Student: The target is the sulfur carrier protein ThiS from Shewanella: MINIFINDEIEQVELETCLYNVLEAYASKKGIKLAAIAVAVNGSVVPRATWQQTQCQANDKLELFSVVAGG

The starting nanobody, numbered sequentially along its chain, is: QVQLQESGGGLVQPGGSLTLSCAASGYTGSINIMGWFRQAPGKENEGVAAILISVGLITYADSVKGRFTISRDNAKDTVYLRMNSLKPEDTAIYYCASTSSYDFAAEEIDYWGQGTQVTVSS

A model of the two together, with the target as the first chain:
């Protein structure tokens, strides 16, 4: 287990977990759609196409959000 | 307190383009996300595009991806929405919005602009 920060909140994830899996679990927990999320890691935007090839490291700072359609 | 002032709306033919701007003033250091909502007649408010200020992270609603581009002038607290390939369905009042949170949802918006009308009609 390692600690990462998502929108300034600490989260524990398994060592060597890819970014895609971290975001999927977070989106499910928060009730937001993974397809609508954009993310930056340590101040750098990470394109969706690379999420499965990106491994999270201890103390990574993730910033993410989505645009929510109002109805 | 933050003020948001939109401009650039108008009447355009289908397939045309418009660029909206939103200038923020006041305590703009509190802004985390800026972006755009729209409300068409008889429809609920819809998030369109937004930018996370600190890192330039951008998201779009599915309905506008590939046609709209949000951008920001980092030297000014101004956000732009370039709208290309406009359709009658894009007709709405467009509202600039800002929040200090990580949620760009209507109930989490701290400040709203007055709105600018975009009409796409032949």
């Amino acid at each position: 287990m390692i600690n990462i920060f998502i929108n300034d909140e600490i989260e524990q994830v398994e060592l060597e977990t890819c970014l895609y899996n971290v975001l999927e679990a977070y989106a499910s927990k928060k009730g937001i759609k993974l397809a609508a999320i954009a993310v930056a890691v340590n101040g750098s935007v990470v394109p969706r196409a690379t999420w499965q090839q990106t491994q999270c490291q201890a103390n990574d700072k993730l910033e993410l959000f989505s645009v929510v359609a109002g109805g | 307190q933050v003020q948001l002032q939109e401009s650039g709306g108008g009447l355009v033919q289908p397939g045309g383009s418009l660029t909206l701007s939103c200038a923020a003033s006041g305590y703009t250091g509190s802004i985390n996300i800026m972006g755009w909502f729209r409300q068409a007649p008889g429809k609920e408010n819809e998030g369109v595009a937004a930018i996370l200020i600190s890192v330039g992270l951008i998201t779009y609603a599915d309905s506008v991806k590939g046609r709209f581009t949000i951008s920001r002038d980092n030297a000014k607290d101004t956000v732009y929405l370039r709208m290309n390939s406009l359709k009658p369905e894009d007709t709405a009042i467009y509202y600039c919005a800002s929040t200090s949170s990580y949620d760009f949802a209507a109930e989490e918006i701290d400040y709203w602009g007055q709105g600018t009308q975009v009409t796409v009609s032949s």

Tutor: Every structure and binding outcome here comes from prediction rather than measurement.

Student: Up, down, or flat: predicted binding after the nanobody change S54→R?

Tutor: Up. In CDR2, S54 hydrogen-bonds to the target's E63, and the positively charged arginine makes a salt bridge there instead. That pairing probably outweighs the contacts lost by the binder's V55, T59 and A105. This becomes the running best.

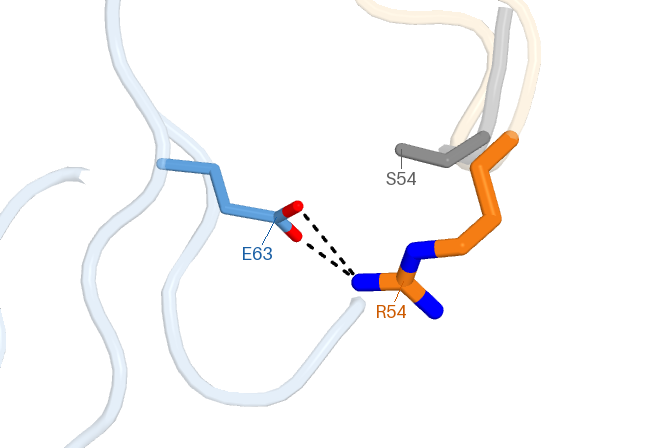
S54→R beside the target's E63, with the old side chain gray, the new one orange and target residues blue. Dashes in these pictures mark polar contacts in a single prediction; the description keeps to bonds found in a majority of the models.

Student: Is the I53→P variant predicted to be affinity-enhancing, affinity-reducing, or neutral?

Tutor: Neutral. Neither side chain at this CDR2 position keeps hold of the target. The binder's V55 regains contact with the target's A40, without evident benefit, and the change is set aside.

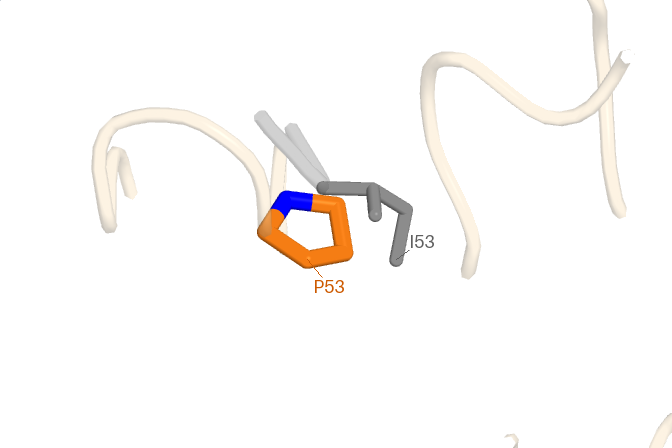
I53→P, with no target residue close enough to draw.

Student: Say whether L57→K raises predicted binding.

Tutor: It doesn't; it lowers it sharply. L57 in CDR2 rests against the target's A38, V39, V45 and F65. With lysine, no reliable pose emerges, plausibly because burying a charge in that hydrophobic patch is costly. Leucine stays.

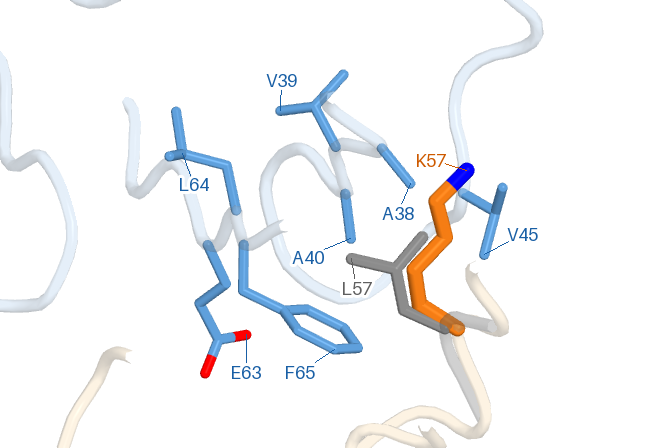
L57→K laid onto the earlier design's pose, near target residues including A38, V39, V45 and F65.

Student: Up, down, or flat: modelled binding after T59→W/Y102→A?

Tutor: Far down. T59 in CDR2 touches the target's F65 and S66, while Y102 in CDR3 lies against its N7 and E63, hydrogen-bonding to the latter. The variant cannot be placed with confidence. Tryptophan may crowd the interface, and alanine lacks tyrosine's ring and hydroxyl, but this round cannot separate the effects. Neither is kept.

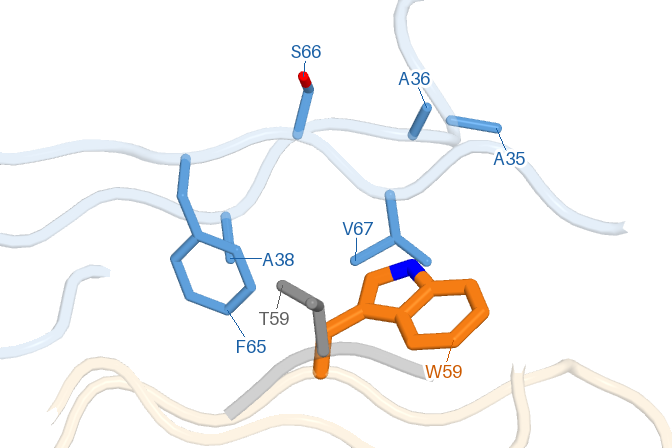
T59→W near target residues including A38, F65, S66 and V67.

Student: Classify A50→Y/I51→L by its expected effect on affinity.

Tutor: Strongly affinity-reducing, by prediction. In CDR2, A50 sits against the target's F65, which I51 only grazes. The variant's pose is uncertain. Tyrosine may be too large for alanine's space, though the leucine could also contribute. Both are dropped.

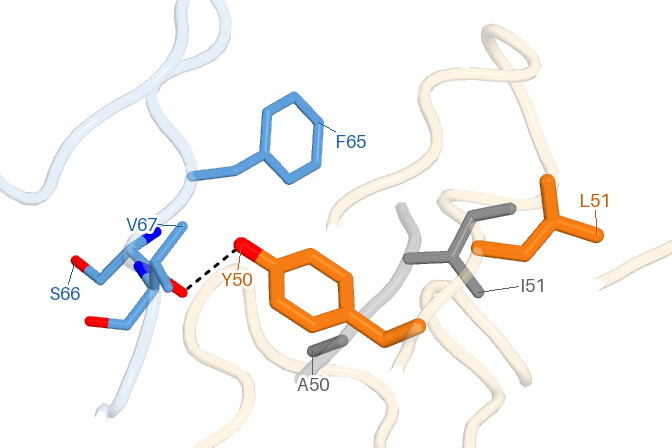
A50→Y/I51→L with the target's F65, S66 and V67.

Student: Does G29→S raise computed binding?

Tutor: It doesn't; computed binding is flat. This CDR1 position makes no lasting target contact as glycine or serine, which may explain its tolerance. The running best still carries only S54→R.

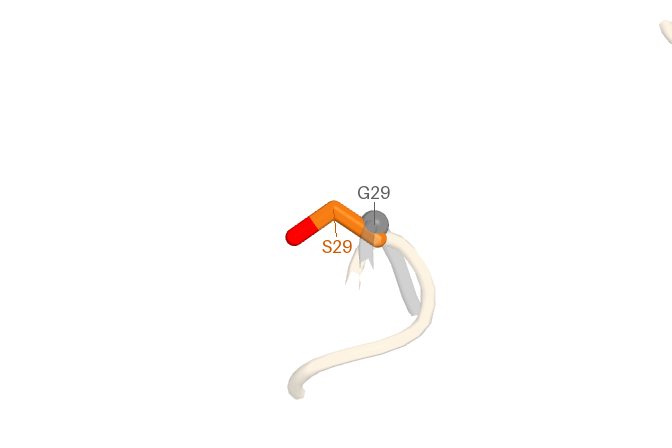
G29→S, with no target residue within drawing range.

Student: Up, down, or flat: predicted binding after T59→I/Y102→L?

Tutor: Down by a lot. Both changes remove a hydroxyl, and leucine cannot reproduce Y102's side-chain hydrogen bond to the target's E63. That may matter, but there is no trustworthy pose to inspect, and either change could be responsible. Neither goes forward.

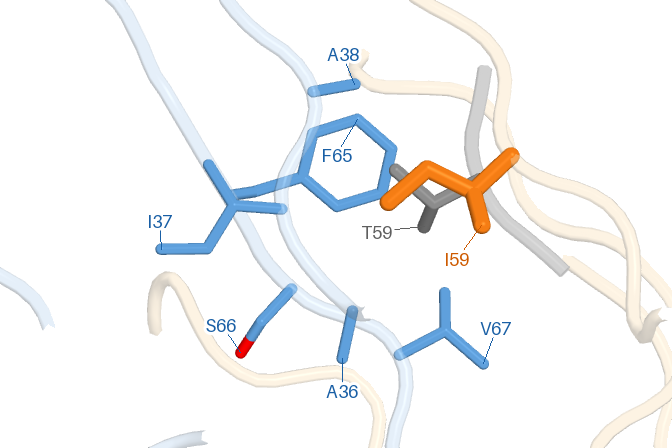
T59→I near target residues including A38, F65 and S66.

Student: How do the predictions classify L57→P?

Tutor: As strongly affinity-reducing. Proline keeps leucine's target partners and adds A40, and the binder's L52 and V55 gain contacts too, so the contacts don't explain the loss. Proline may strain the backbone or fill the patch less well. Leucine remains.

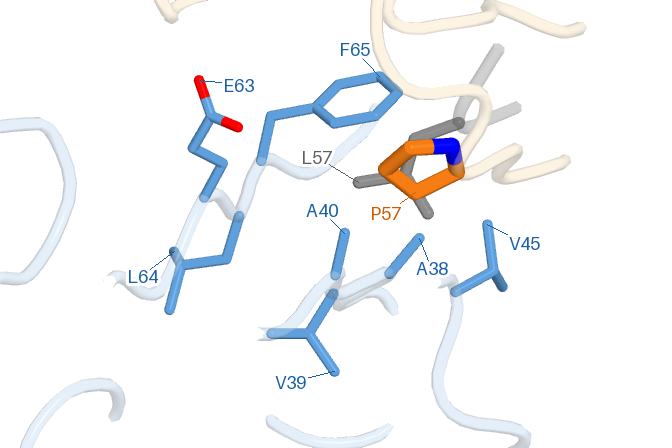
L57→P among target residues including A38, V39, A40, V45 and F65.

Student: Say whether I53→P/G56→D raises modelled binding.

Tutor: It does. P53 stays clear of the target, while D56, also in CDR2, brushes the target's V45 where glycine had no steady contact. The binder's L57 adds the target's A40, and its L52 leaves the target's F65. Since I53→P alone is neutral, the aspartate seems to matter, by itself or with proline, perhaps by reshaping the loop. Both join the running best.

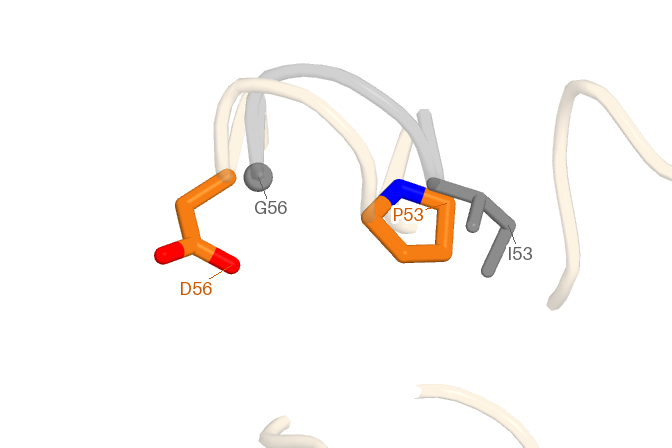
I53→P/G56→D, with no target residue near enough to show.

Student: Up, down, or flat: expected binding after P53→I/I58→T?

Tutor: Down. Position 53 remains out of contact, and position 58 in CDR2 only skims the target's A38 either way. The binder's L57 loses the target's A40, and its L52 returns to the target's F65, reversing the previous round's shifts. Loop shape may be involved, but neither change can be singled out. The running best stands.

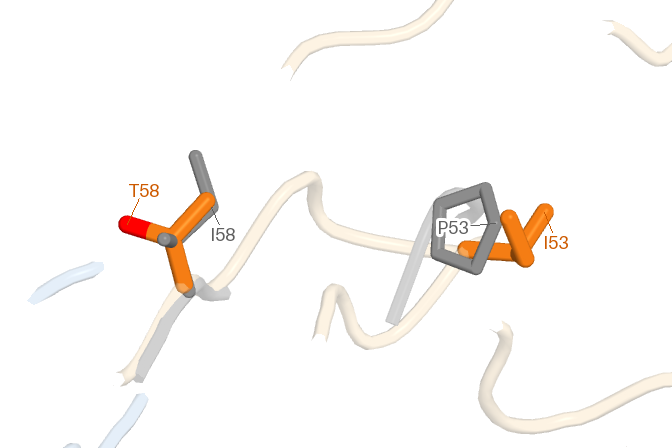
P53→I/I58→T, with no target residue close enough to appear.

Student: Classify F104→I: is it computed to enhance affinity, reduce it, or neither?

Tutor: It is computed to reduce it greatly. F104 in CDR3 leans on the target's V67, whereas isoleucine meets the target's F65 and S66. The binder's framework residue K65 also ends up near the target's R48, another positive charge. Losing the aromatic fit and adding repulsion could both hurt. Phenylalanine stays.

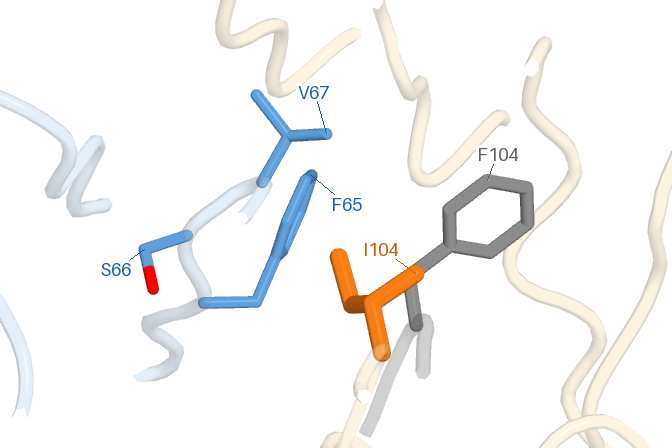
F104→I with the target's F65, S66 and V67.

Student: Does V55→A raise predicted binding?

Tutor: It doesn't; it lowers it. Both side chains at this CDR2 position touch the target's G43, and the binder's L52 regains the target's F65, so the contacts offer little explanation. Alanine may simply bury less surface. Valine is retained.

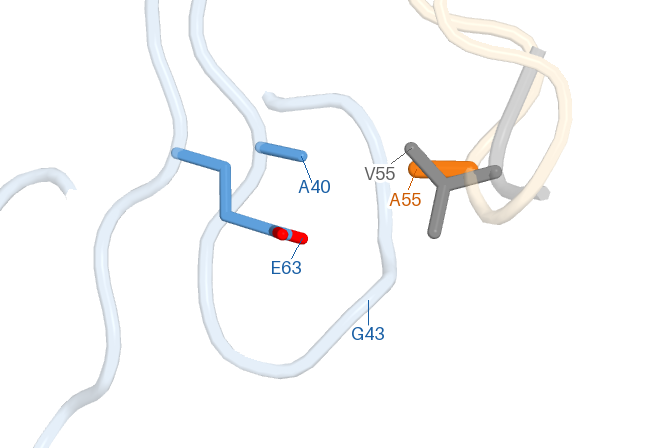
V55→A with the target's A40, G43 and E63.

Student: Up, down, or flat: computed binding after I33→T/T59→G?

Tutor: Steeply down. Position 33 in CDR1 still meets the target's F65, now with a smaller, more polar side chain. T59 fits against the target's A38, F65 and S66, whereas glycine only grazes F65 and V67. Thinner packing at either position could explain the loss, despite a new backbone hydrogen bond between the binder's F104 and the target's V68. Both changes are discarded.

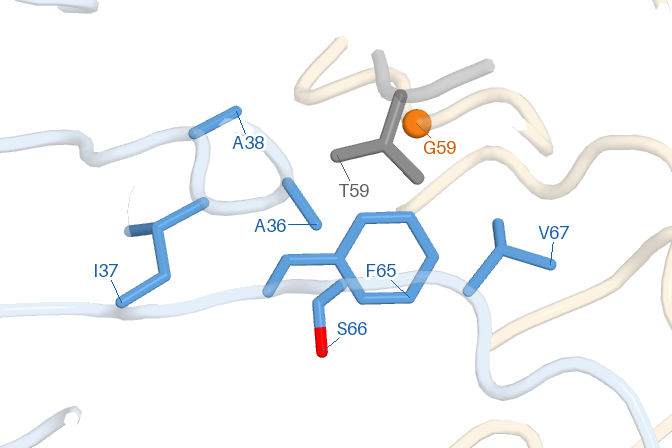
T59→G near target residues including A38, F65, S66 and V67.

Student: Is L57→T modelled as affinity-enhancing, affinity-reducing, or neutral?

Tutor: Affinity-reducing, by a wide predicted margin. Leucine now spans the target's A38, V39, A40, V45 and F65, while the threonine variant finds no dependable pose. Threonine is probably too short and polar for this patch. As with lysine and proline, the result suggests that leucine's shape and hydrophobicity both count, and it stays.

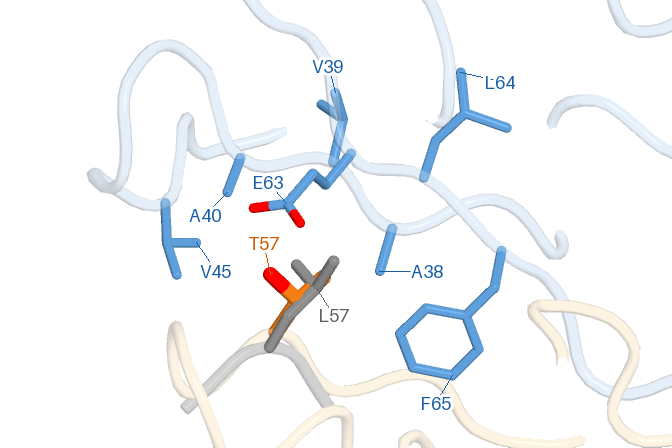
L57→T among target residues including A38, V39, A40, V45 and F65.

Student: Say whether V55→D raises expected binding.

Tutor: It doesn't; it lowers it severely. Valine touches the target's G43, while aspartate meets its A40 and brings a negative charge near its E63. Repulsion, on top of the lost nonpolar bulk, may explain why this fares worse than alanine. The running best is unchanged.

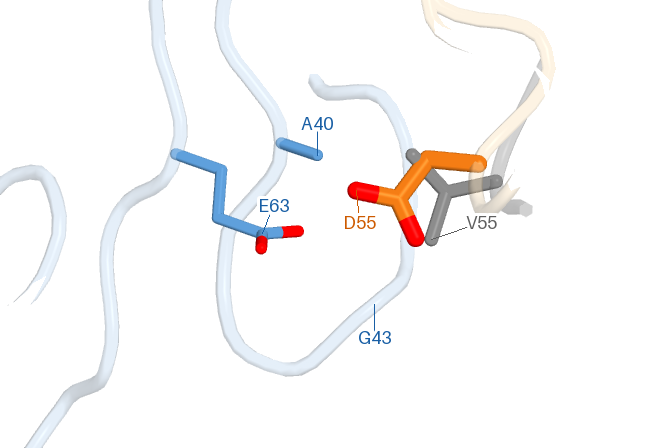
V55→D with the target's A40, G43 and E63.

Student: Up, down, or flat: predicted binding after I33→L?

Tutor: Flat. Leucine rests on the target's F65 as isoleucine does, and the binder's L52 picks up the target's E63 without clear gain. A similar hydrophobic side chain seems to serve equally well, and I33 is kept.

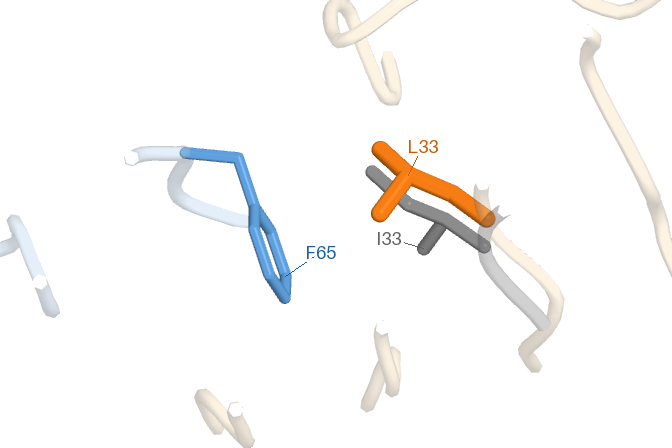
I33→L beside the target's F65.

Student: Which design comes out best overall?

Tutor: The one carrying I53→P/S54→R/G56→D. It is predicted to bind far better than the start, with moderate confidence in its modelled interface. Its sequence is: QVQLQESGGGLVQPGGSLTLSCAASGYTGSINIMGWFRQAPGKENEGVAAILPRVDLITYADSVKGRFTISRDNAKDTVYLRMNSLKPEDTAIYYCASTSSYDFAAEEIDYWGQGTQVTVSS

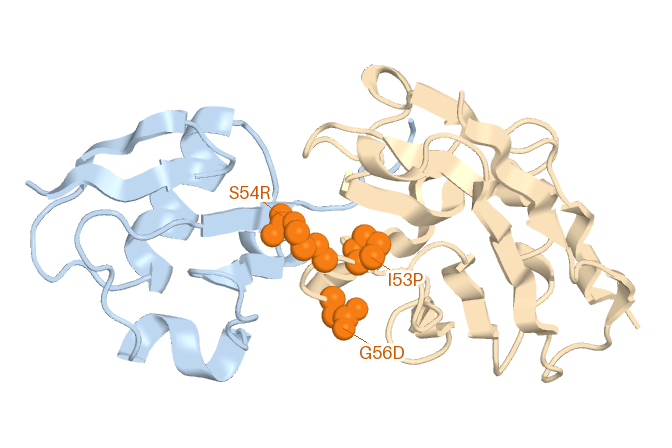
The whole final complex, with the target pale blue, the binder pale orange and the side chains from I53→P/S54→R/G56→D as orange spheres.

Student: What does this target want from a binder?

Tutor: The predictions favor a close, mostly nonpolar fit around the target's F65 and its neighboring patch of A38, V39, A40 and V45. The binder supplies leucine at 57 and isoleucine or leucine at 33. Its small A50 and medium-sized T59 also meet that phenylalanine, though both are varied only alongside other changes. Valine at binder position 55 is favored against the target's G43, and aromatic F104 against the target's V67.

For the target's acidic E63, they favor a positive partner, the binder's R54. The binder's Y102 adds a hydrogen bond there, although its separate contribution is unknown. Its P53 and D56 are favored together, possibly for loop shape.

They disfavor lysine, threonine or proline at binder position 57, a smaller or acidic residue at 55, and isoleucine at 104. Less conclusively, the paired changes argue against bulk at 50, replacing threonine at 59, or giving up tyrosine at 102.